The starting design was a 126-residue nanobody modelled against a bacterial CdiI immunity protein domain-containing protein, with all three of its CDR loops touching the target. Every structure here was predicted, and every verdict on binding was computed from those structures rather than measured.

Target: MTLEPKCEELYSFLSSEFADADFEGKSDEEVVRNTVTPNLIEWHRTIIAEGRAALNSSSFPWRTVGDYANRYFETEEDARIWLTQVLNQLELCVDSISRKNPT

Starting nanobody: QVQLVETGGGLVQPGGSLRLSCTASGFNLSIFTMNWVRQAPGKGLEWLSGIAGKRGKTYYADSVKGRFTISRDNAKNTLYLQMNSLQPDDTAVYFCAKLPVRISGSSSRELHASYWGQGTQVTVSS

Co-folded model of the target and the binder:
């Protein structure tokens, strides 16, 4: 109903997994790869769904995305590119694990 | 409007202790990565400690590990730096900062702050 996207799980993921990447010397790709496990697939699908919805909304919360991820974005477009890439990588990892573990 | 205000600096004898505070307004510091940095007279900025994101894992530069402790109080929206065993070369202006810096490809870490406080002077002298 509202124009503001619901991002609770996305923000939890960003603040939990991305916020310390600089201290740990991890690339964004490493963060995504190390996050996905078979027992959390549905949670990761929820994160992807929230992120895609936020990107498609009229009020993409790009500064908040950066704040939770401990990332600096000069512009909204930079944030859109970054989050799109993160979600694409996350989706590939989820799909790969799902194919290896069919129910 | 984001604001960070450091307090708690002062004059202390070698071997002494101080507790610095940094109160935030305009954002909730308990879910973001926050840092302490310092600048000694005639020197560049030195990163000291960070507390990372919602999980709150803490990190320290080797120069202060074991002597300094970073913490935060969610109810007061306040970041702390407990400094023990202070020595004269700890003399500096101490800043709290929100440092959302991303270093691509290279291992170099740059101190680019979205938000800085005004700093608080710590002087360690007999």
């Amino acid at each position: 109903m509202t124009l503001e996207p619901k991002c609770e799980e996305l923000y939890s993921f960003l603040s939990s997994e991305f916020a310390d990447a600089d201290f740990e010397g991890k690339s964004d790709e490493e963060v995504v790869r190390n996050t996905v496990t078979p027992n959390l697939i549905e949670w990761h699908r929820t994160i992807i769904a929230e992120g895609r919805a936020a990107l498609n909304s009229s009020s993409f919360p790009w500064r908040t995305v950066g704040d939770y991820a401990n990332r600096y974005f000069e512009t909204e477009e930079d944030a859109r590119i970054w989050l799109t890439q993160v979600l694409n990588q996350l989706e590939l990892c989820v799909d790969s694990i799902s194919r290896k573990n069919p129910t | 409007q984001v604001q960070l205000v450091e307090t708690g600096g002062g004059l202390v004898q070698p071997g002494g202790s101080l507790r610095l505070s940094c109160t935030a307004s305009g954002f909730n510091l308990s879910i973001f990565t926050m840092n302490w940095v310092r600048q000694a007279p005639g020197k560049g900025l030195e990163w000291l400690s960070g507390i990372a994101g919602k999980r709150g894992k803490t990190y320290y530069a080797d120069s202060v590990k074991g002597r300094f402790t970073i913490s935060r109080d969610n109810a007061k929206n306040t970041l702390y730096l407990q400094m023990n065993s202070l020595q004269p070369d700890d003399t500096a202006v101490y800043f709290c900062a929100k440092l959302p810096v991303r270093i691509s490809g290279s291992s170099s870490r740059e101190l680019h702050a979205s938000y800085w406080g005004q700093g608080t002077q710590v002087t360690v002298s007999s």

Residues are numbered sequentially along each chain, not by an antibody scheme. CDR1 lay against target D67, Y68 and N70, CDR2 covered the stretch from S15 to E24, and CDR3 reached D22, D67 and the strand bearing R71 and Y72. Framework residue W47 rested on target F23. Each variant was compared with the parent sequence, meaning the best design up to that point.

## P100→D

P100→D in CDR3 left the nanobody a far stronger predicted binder and was carried forward. Like proline, aspartate lay against target N70, R71 and Y72, although it put a negative charge near D67. Binder V101 gained contact with target D22 and a backbone hydrogen bond to Y72, while binder K98 traded its salt bridge with target D67 for a bond to that residue's backbone. Removing the rigid proline may have helped the loop pair with the target strand.

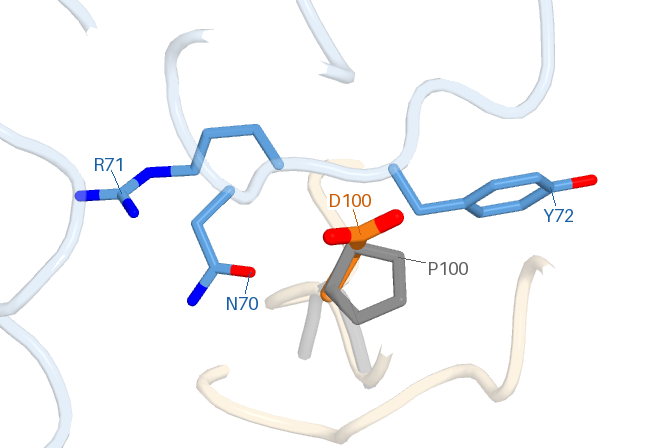
P100→D, with the old side chain gray, the new one orange, and target N70, R71 and Y72 blue. Dashes in these pictures mark polar contacts in a single prediction; the discussion ignores those that don't recur across predictions.

## R109→A

Incorporating R109→A in CDR3 did not appreciably alter predicted affinity, so arginine stayed. Alanine gave up a salt bridge to target D22 but also removed a positive charge beside target R71, and these effects may have cancelled.

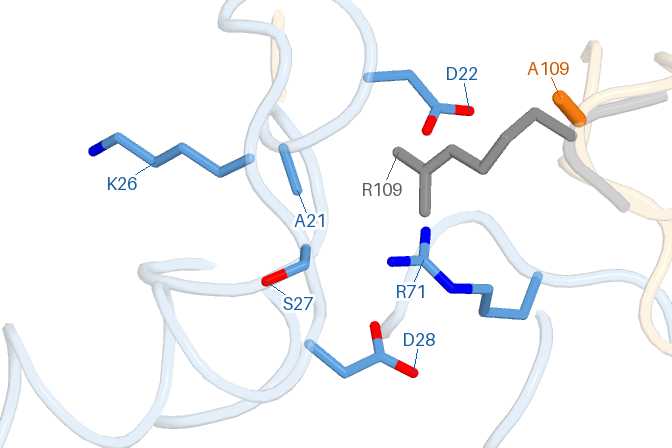
R109→A near target D22 and R71.

## V101→I

In the predictions, V101→I in CDR3 appeared neutral and was not kept. Both residues touched target D22 and R71 and paired with the backbone of N70 and Y72. Such main-chain bonds would gain little from an extra side-chain carbon.

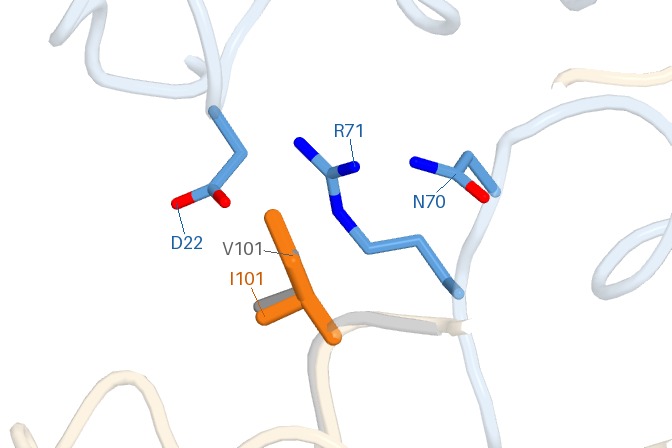
V101→I beside target D22, N70 and R71.

## F32→H

After F32→H in CDR1, the nanobody was predicted to hold on about as tightly as the parent sequence, which was retained. Histidine's ring preserved the packing against target D67 and Y68, and an added hydrogen bond to the D67 backbone brought no evident benefit.

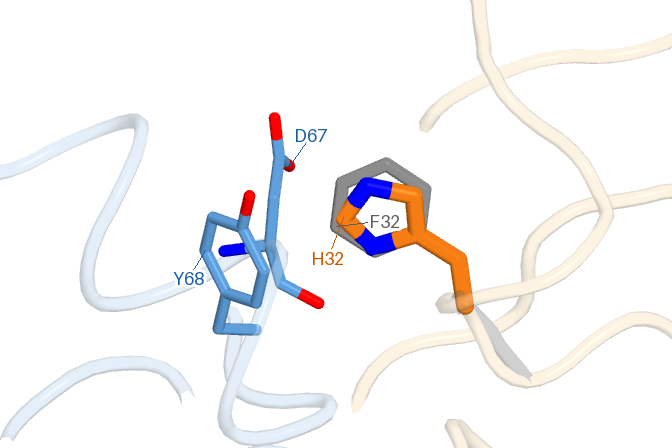
F32→H beside target D67 and Y68.

## D100→Y

Judged against the parent sequence, the D100→Y variant's modelled hold was looser, so aspartate remained. Tyrosine still met target N70, R71 and Y72, and it replaced the like-charge pairing at D67 with packing and a hydrogen bond. These seemingly favorable contacts did not explain the loss.

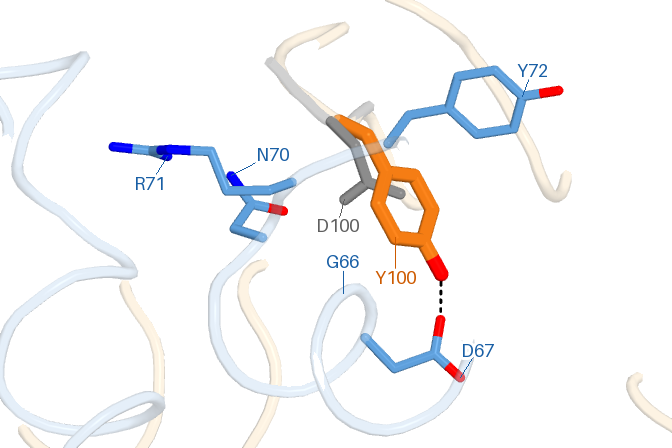
D100→Y among target D67, N70, R71 and Y72.

## L99→I

L99→I in CDR3 left an equally good predicted binder and was not adopted. Either residue only grazed target N70, so rearranging the side chain's branches presumably had little to disturb.

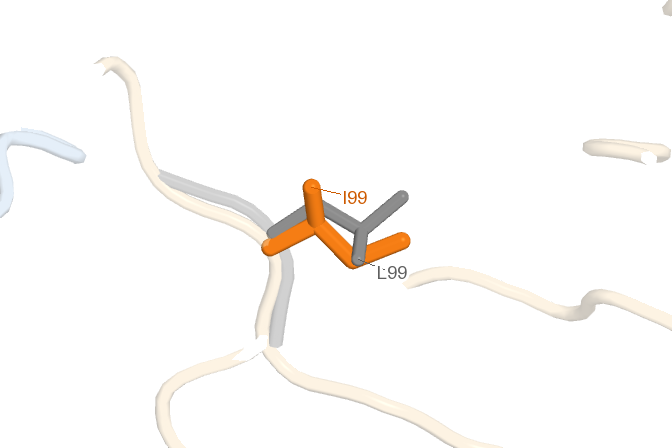
L99→I, with no target residue close enough to draw.

## K98→Y + Y115→R

Incorporating K98→Y + Y115→R at the two ends of CDR3 sharply reduced predicted affinity, and both were dropped. Tyrosine at 98 hydrogen-bonded to target D67 but lacked lysine's packing and its bond to the backbone there. Arginine at 115 made no lasting contact where tyrosine had brushed D67. This variant could not apportion the loss between them.

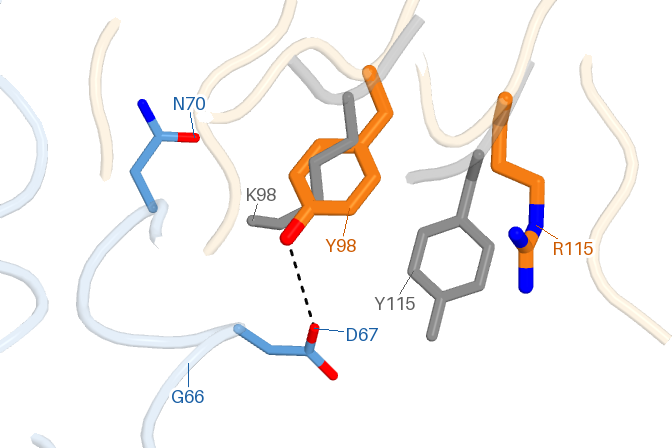
K98→Y + Y115→R near target G66, D67 and N70.

## I103→Y

By computation, I103→Y in CDR3 appeared neutral, and isoleucine stayed. Tyrosine kept the backbone bond to target Y72 and the contacts with F73 and W82, while exchanging R71 for D78. This aromatic patch seemed to accept either large side chain.

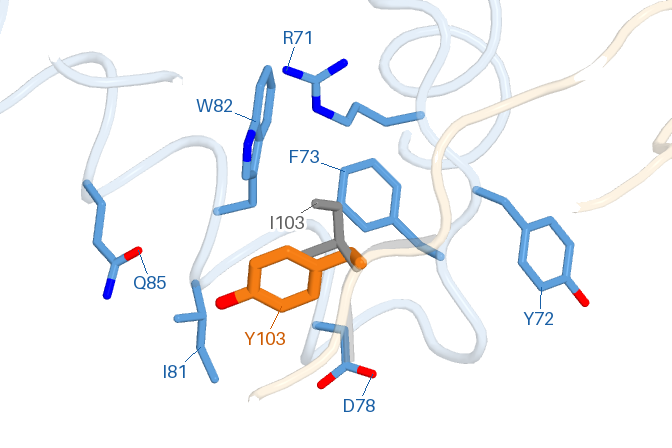
I103→Y beside target Y72, F73, D78 and W82.

## K54→T + R55→I

After K54→T + R55→I in CDR2, the nanobody was predicted to hold on more tightly, and it became the parent sequence. Position 54 remained marginal, while position 55 left target S16 and a salt bridge with E17 to lie against D20. Binder A52 gained contact with target A19, and binder Y115 bonded to target D67, although binder Y59 lost its bond to target D20. Shorter side chains may have let the loop settle differently, but neither change could be credited alone.

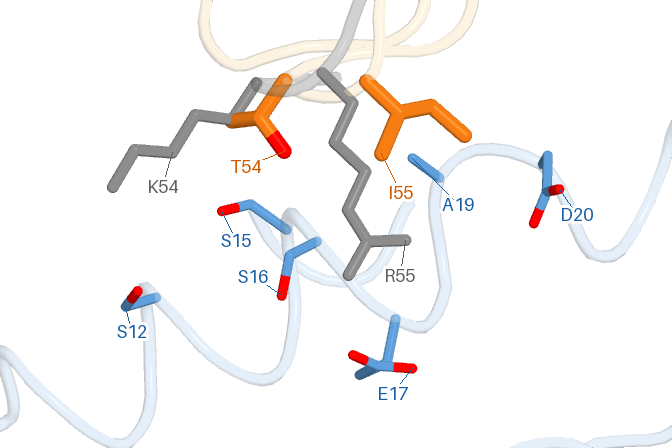
K54→T + R55→I near target S15, S16, E17 and D20.

## T54→A

Against the new parent sequence, the T54→A variant's computed hold was neither firmer nor looser, so threonine remained. Both residues merely skimmed target S15 and S16, suggesting that threonine's hydroxyl contributed little in this setting.

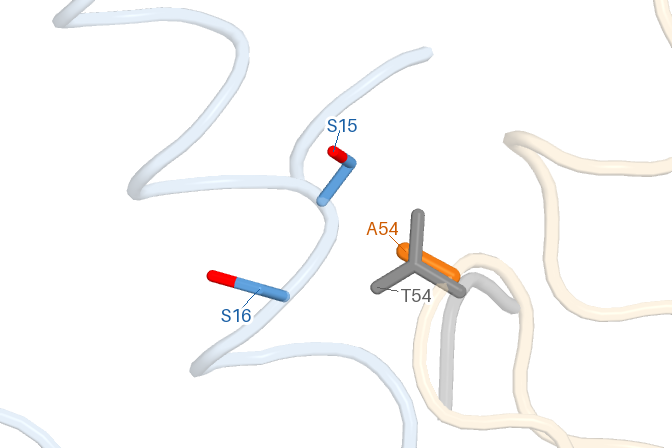
T54→A beside target S15 and S16.

## I55→N

I55→N made the nanobody a stronger predicted binder and was carried forward. Where isoleucine had simply rested against target D20, asparagine formed a hydrogen bond, plausibly because an amide suits a carboxylate better than a hydrocarbon does. Binder K57 also gained a salt bridge to D20, and binder T54 settled against target S15, while binder A52 lost touch with target F23.

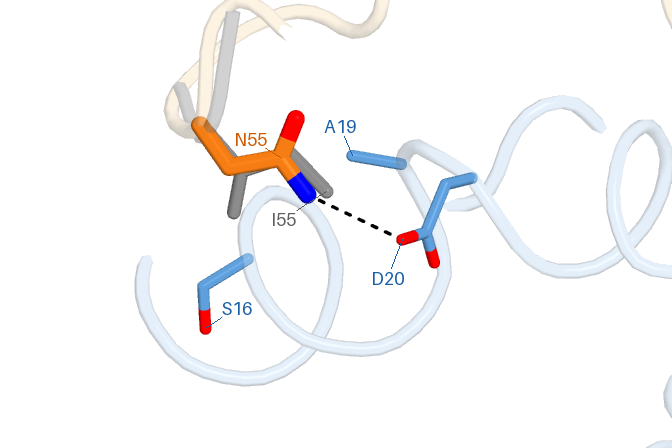
I55→N near target S16, A19 and D20.

## Y59→K

Incorporating Y59→K in CDR2 greatly reduced expected affinity, so tyrosine stayed. It had lain across target D20, F23 and E24 and hydrogen-bonded to E24, whereas lysine engaged only F23 and its backbone. Binder W47 also came away from F23, and binder K57 lost its salt bridge. Even among acidic target residues, a broad ring apparently served better than a positive charge.

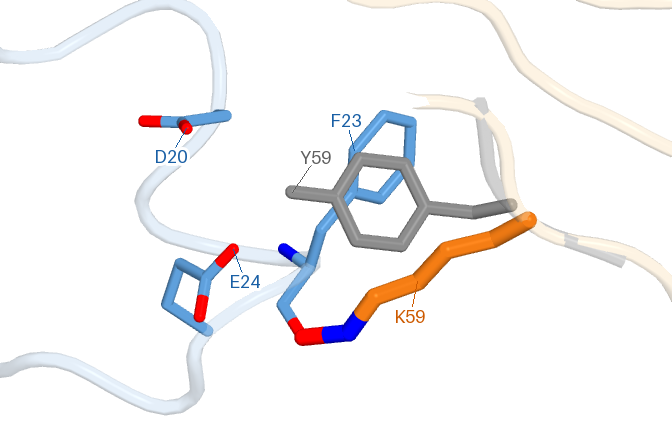
Y59→K beside target D20, F23 and E24.

## K98→T

In the models, K98→T appeared to compromise binding severely and was discarded. Lysine had lain against target D67 and hydrogen-bonded to its backbone and to N70. Threonine, probably too short to reach, made no persistent contact, and binder Y115 lost its bond to D67 as well.

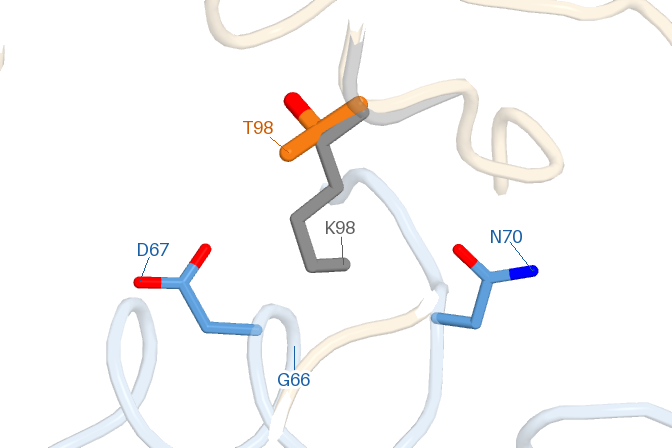
K98→T near target G66, D67 and N70.

## Y115→N

After Y115→N, the nanobody was predicted to hold on far more loosely than the parent sequence, which was kept. Tyrosine, once marginal, by now both touched and hydrogen-bonded to target D67, and the shorter asparagine did neither. New bonds between binder T54 and target S15 evidently did not compensate.

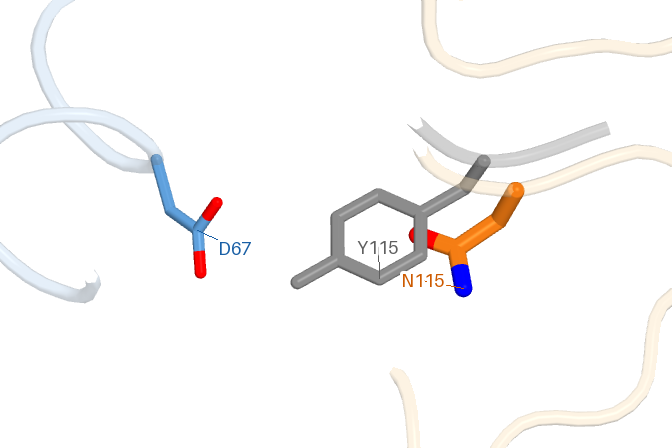
Y115→N near target D67.

## K98→L + Y115→H

Compared with the parent sequence, the K98→L + Y115→H variant's predicted hold was far looser, and neither change was kept. Leucine, lacking lysine's amino group, only brushed target N70, while histidine had no stable partner. Both positions thus let go of target D67, as in the single changes at these sites, and binder F32 also left target Y68.

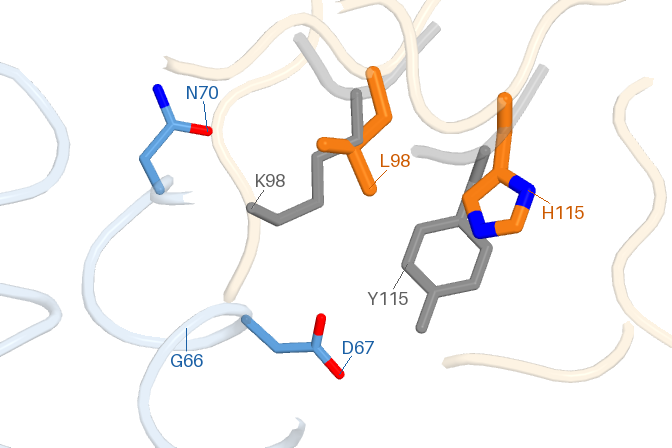
K98→L + Y115→H near target G66, D67 and N70.

## F32→L + K57→L

F32→L + K57→L, in CDR1 and CDR2, left a much weaker predicted binder and was set aside. Leucine at 32 kept target D67 but lost Y68. Leucine at 57 could not form the salt bridge to target D20, and binder N55 lost its bond there too. Either the missing ring or the missing charge, or both, could have been responsible.

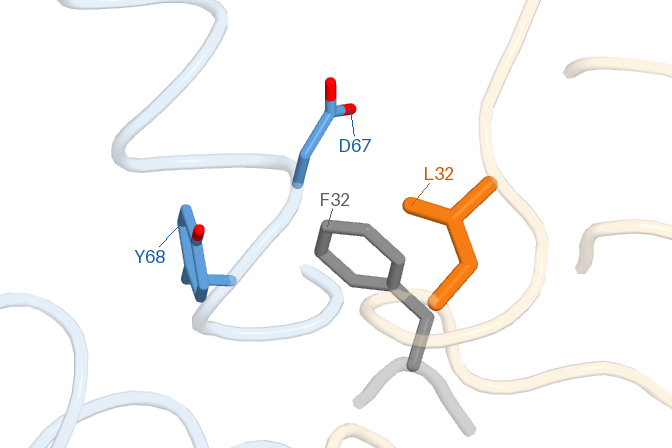
F32→L beside target D67 and Y68.

## Y59→R + I103→L

Incorporating Y59→R + I103→L steeply reduced computed affinity, and the pair was dropped. Arginine, like lysine before it, kept target F23 but abandoned D20 and E24. Leucine at 103 lost only target R71. The resemblance to Y59→K pointed toward position 59, although neither change was tested alone.

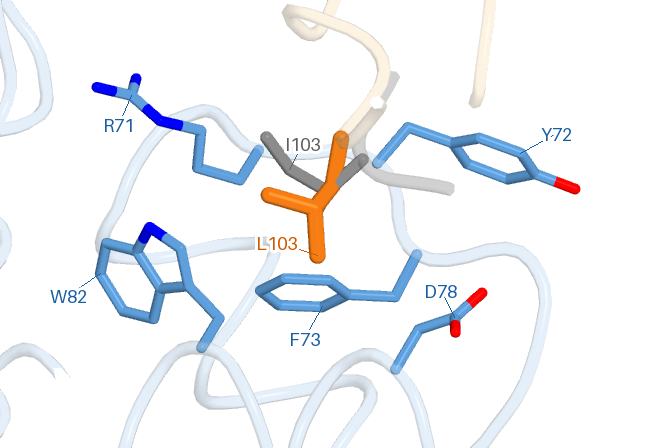
I103→L beside target R71, Y72, F73 and W82.

## A52→L

According to the predictions, A52→L in CDR2 appeared to compromise binding badly, so alanine stayed. It had sat against target A19 and D20, whereas leucine met D20 and F23. Binder T33 lost its bond to the target A19 backbone, and binder N55 and K57 lost their links to D20. The added bulk probably pushed these neighbors away from their partners.

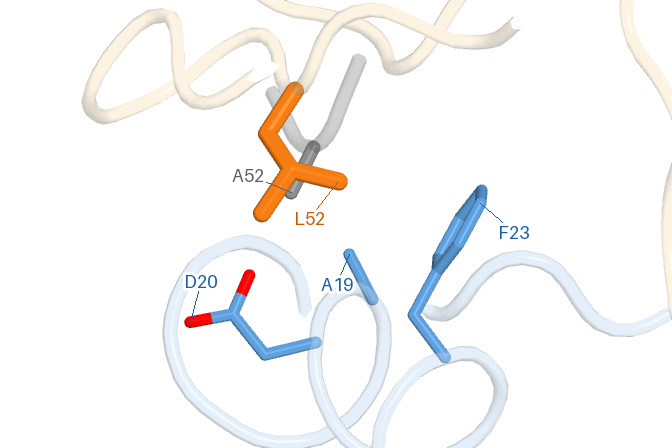
A52→L among target A19, D20 and F23.

## The resulting design and what the target favors

The best design carried K54→T + R55→N + P100→D. It was predicted to bind far better than the start, with a confidently modelled interface.

Final nanobody: QVQLVETGGGLVQPGGSLRLSCTASGFNLSIFTMNWVRQAPGKGLEWLSGIAGTNGKTYYADSVKGRFTISRDNAKNTLYLQMNSLQPDDTAVYFCAKLDVRISGSSSRELHASYWGQGTQVTVSS

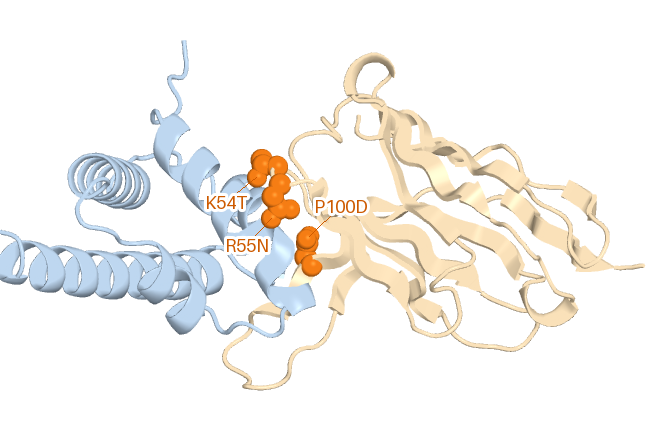
The final complex, with the target pale blue, the nanobody pale orange and the side chains that differ from the start as orange spheres.

Around target A19 to E24, the predictions favored a small alanine at binder position 52, asparagine at 55 to hydrogen-bond with target D20, and tyrosine at 59 lying across target F23 and E24. Binder K57 added a salt bridge, though its contribution was never isolated. At target D67 and N70, they favored the reach and hydrogen bonding of binder K98, supported by Y115, with a ring at 32 maintaining contact with target Y68.

Along the target strand, the models preferred aspartate to proline or tyrosine at binder position 100, with backbone pairing through 101 and 103. Those two positions tolerated the single changes tried, as did 54, 99 and 109. The changes to avoid were bulk at 52, a basic residue at 59, and shorter side chains at 98 or 115.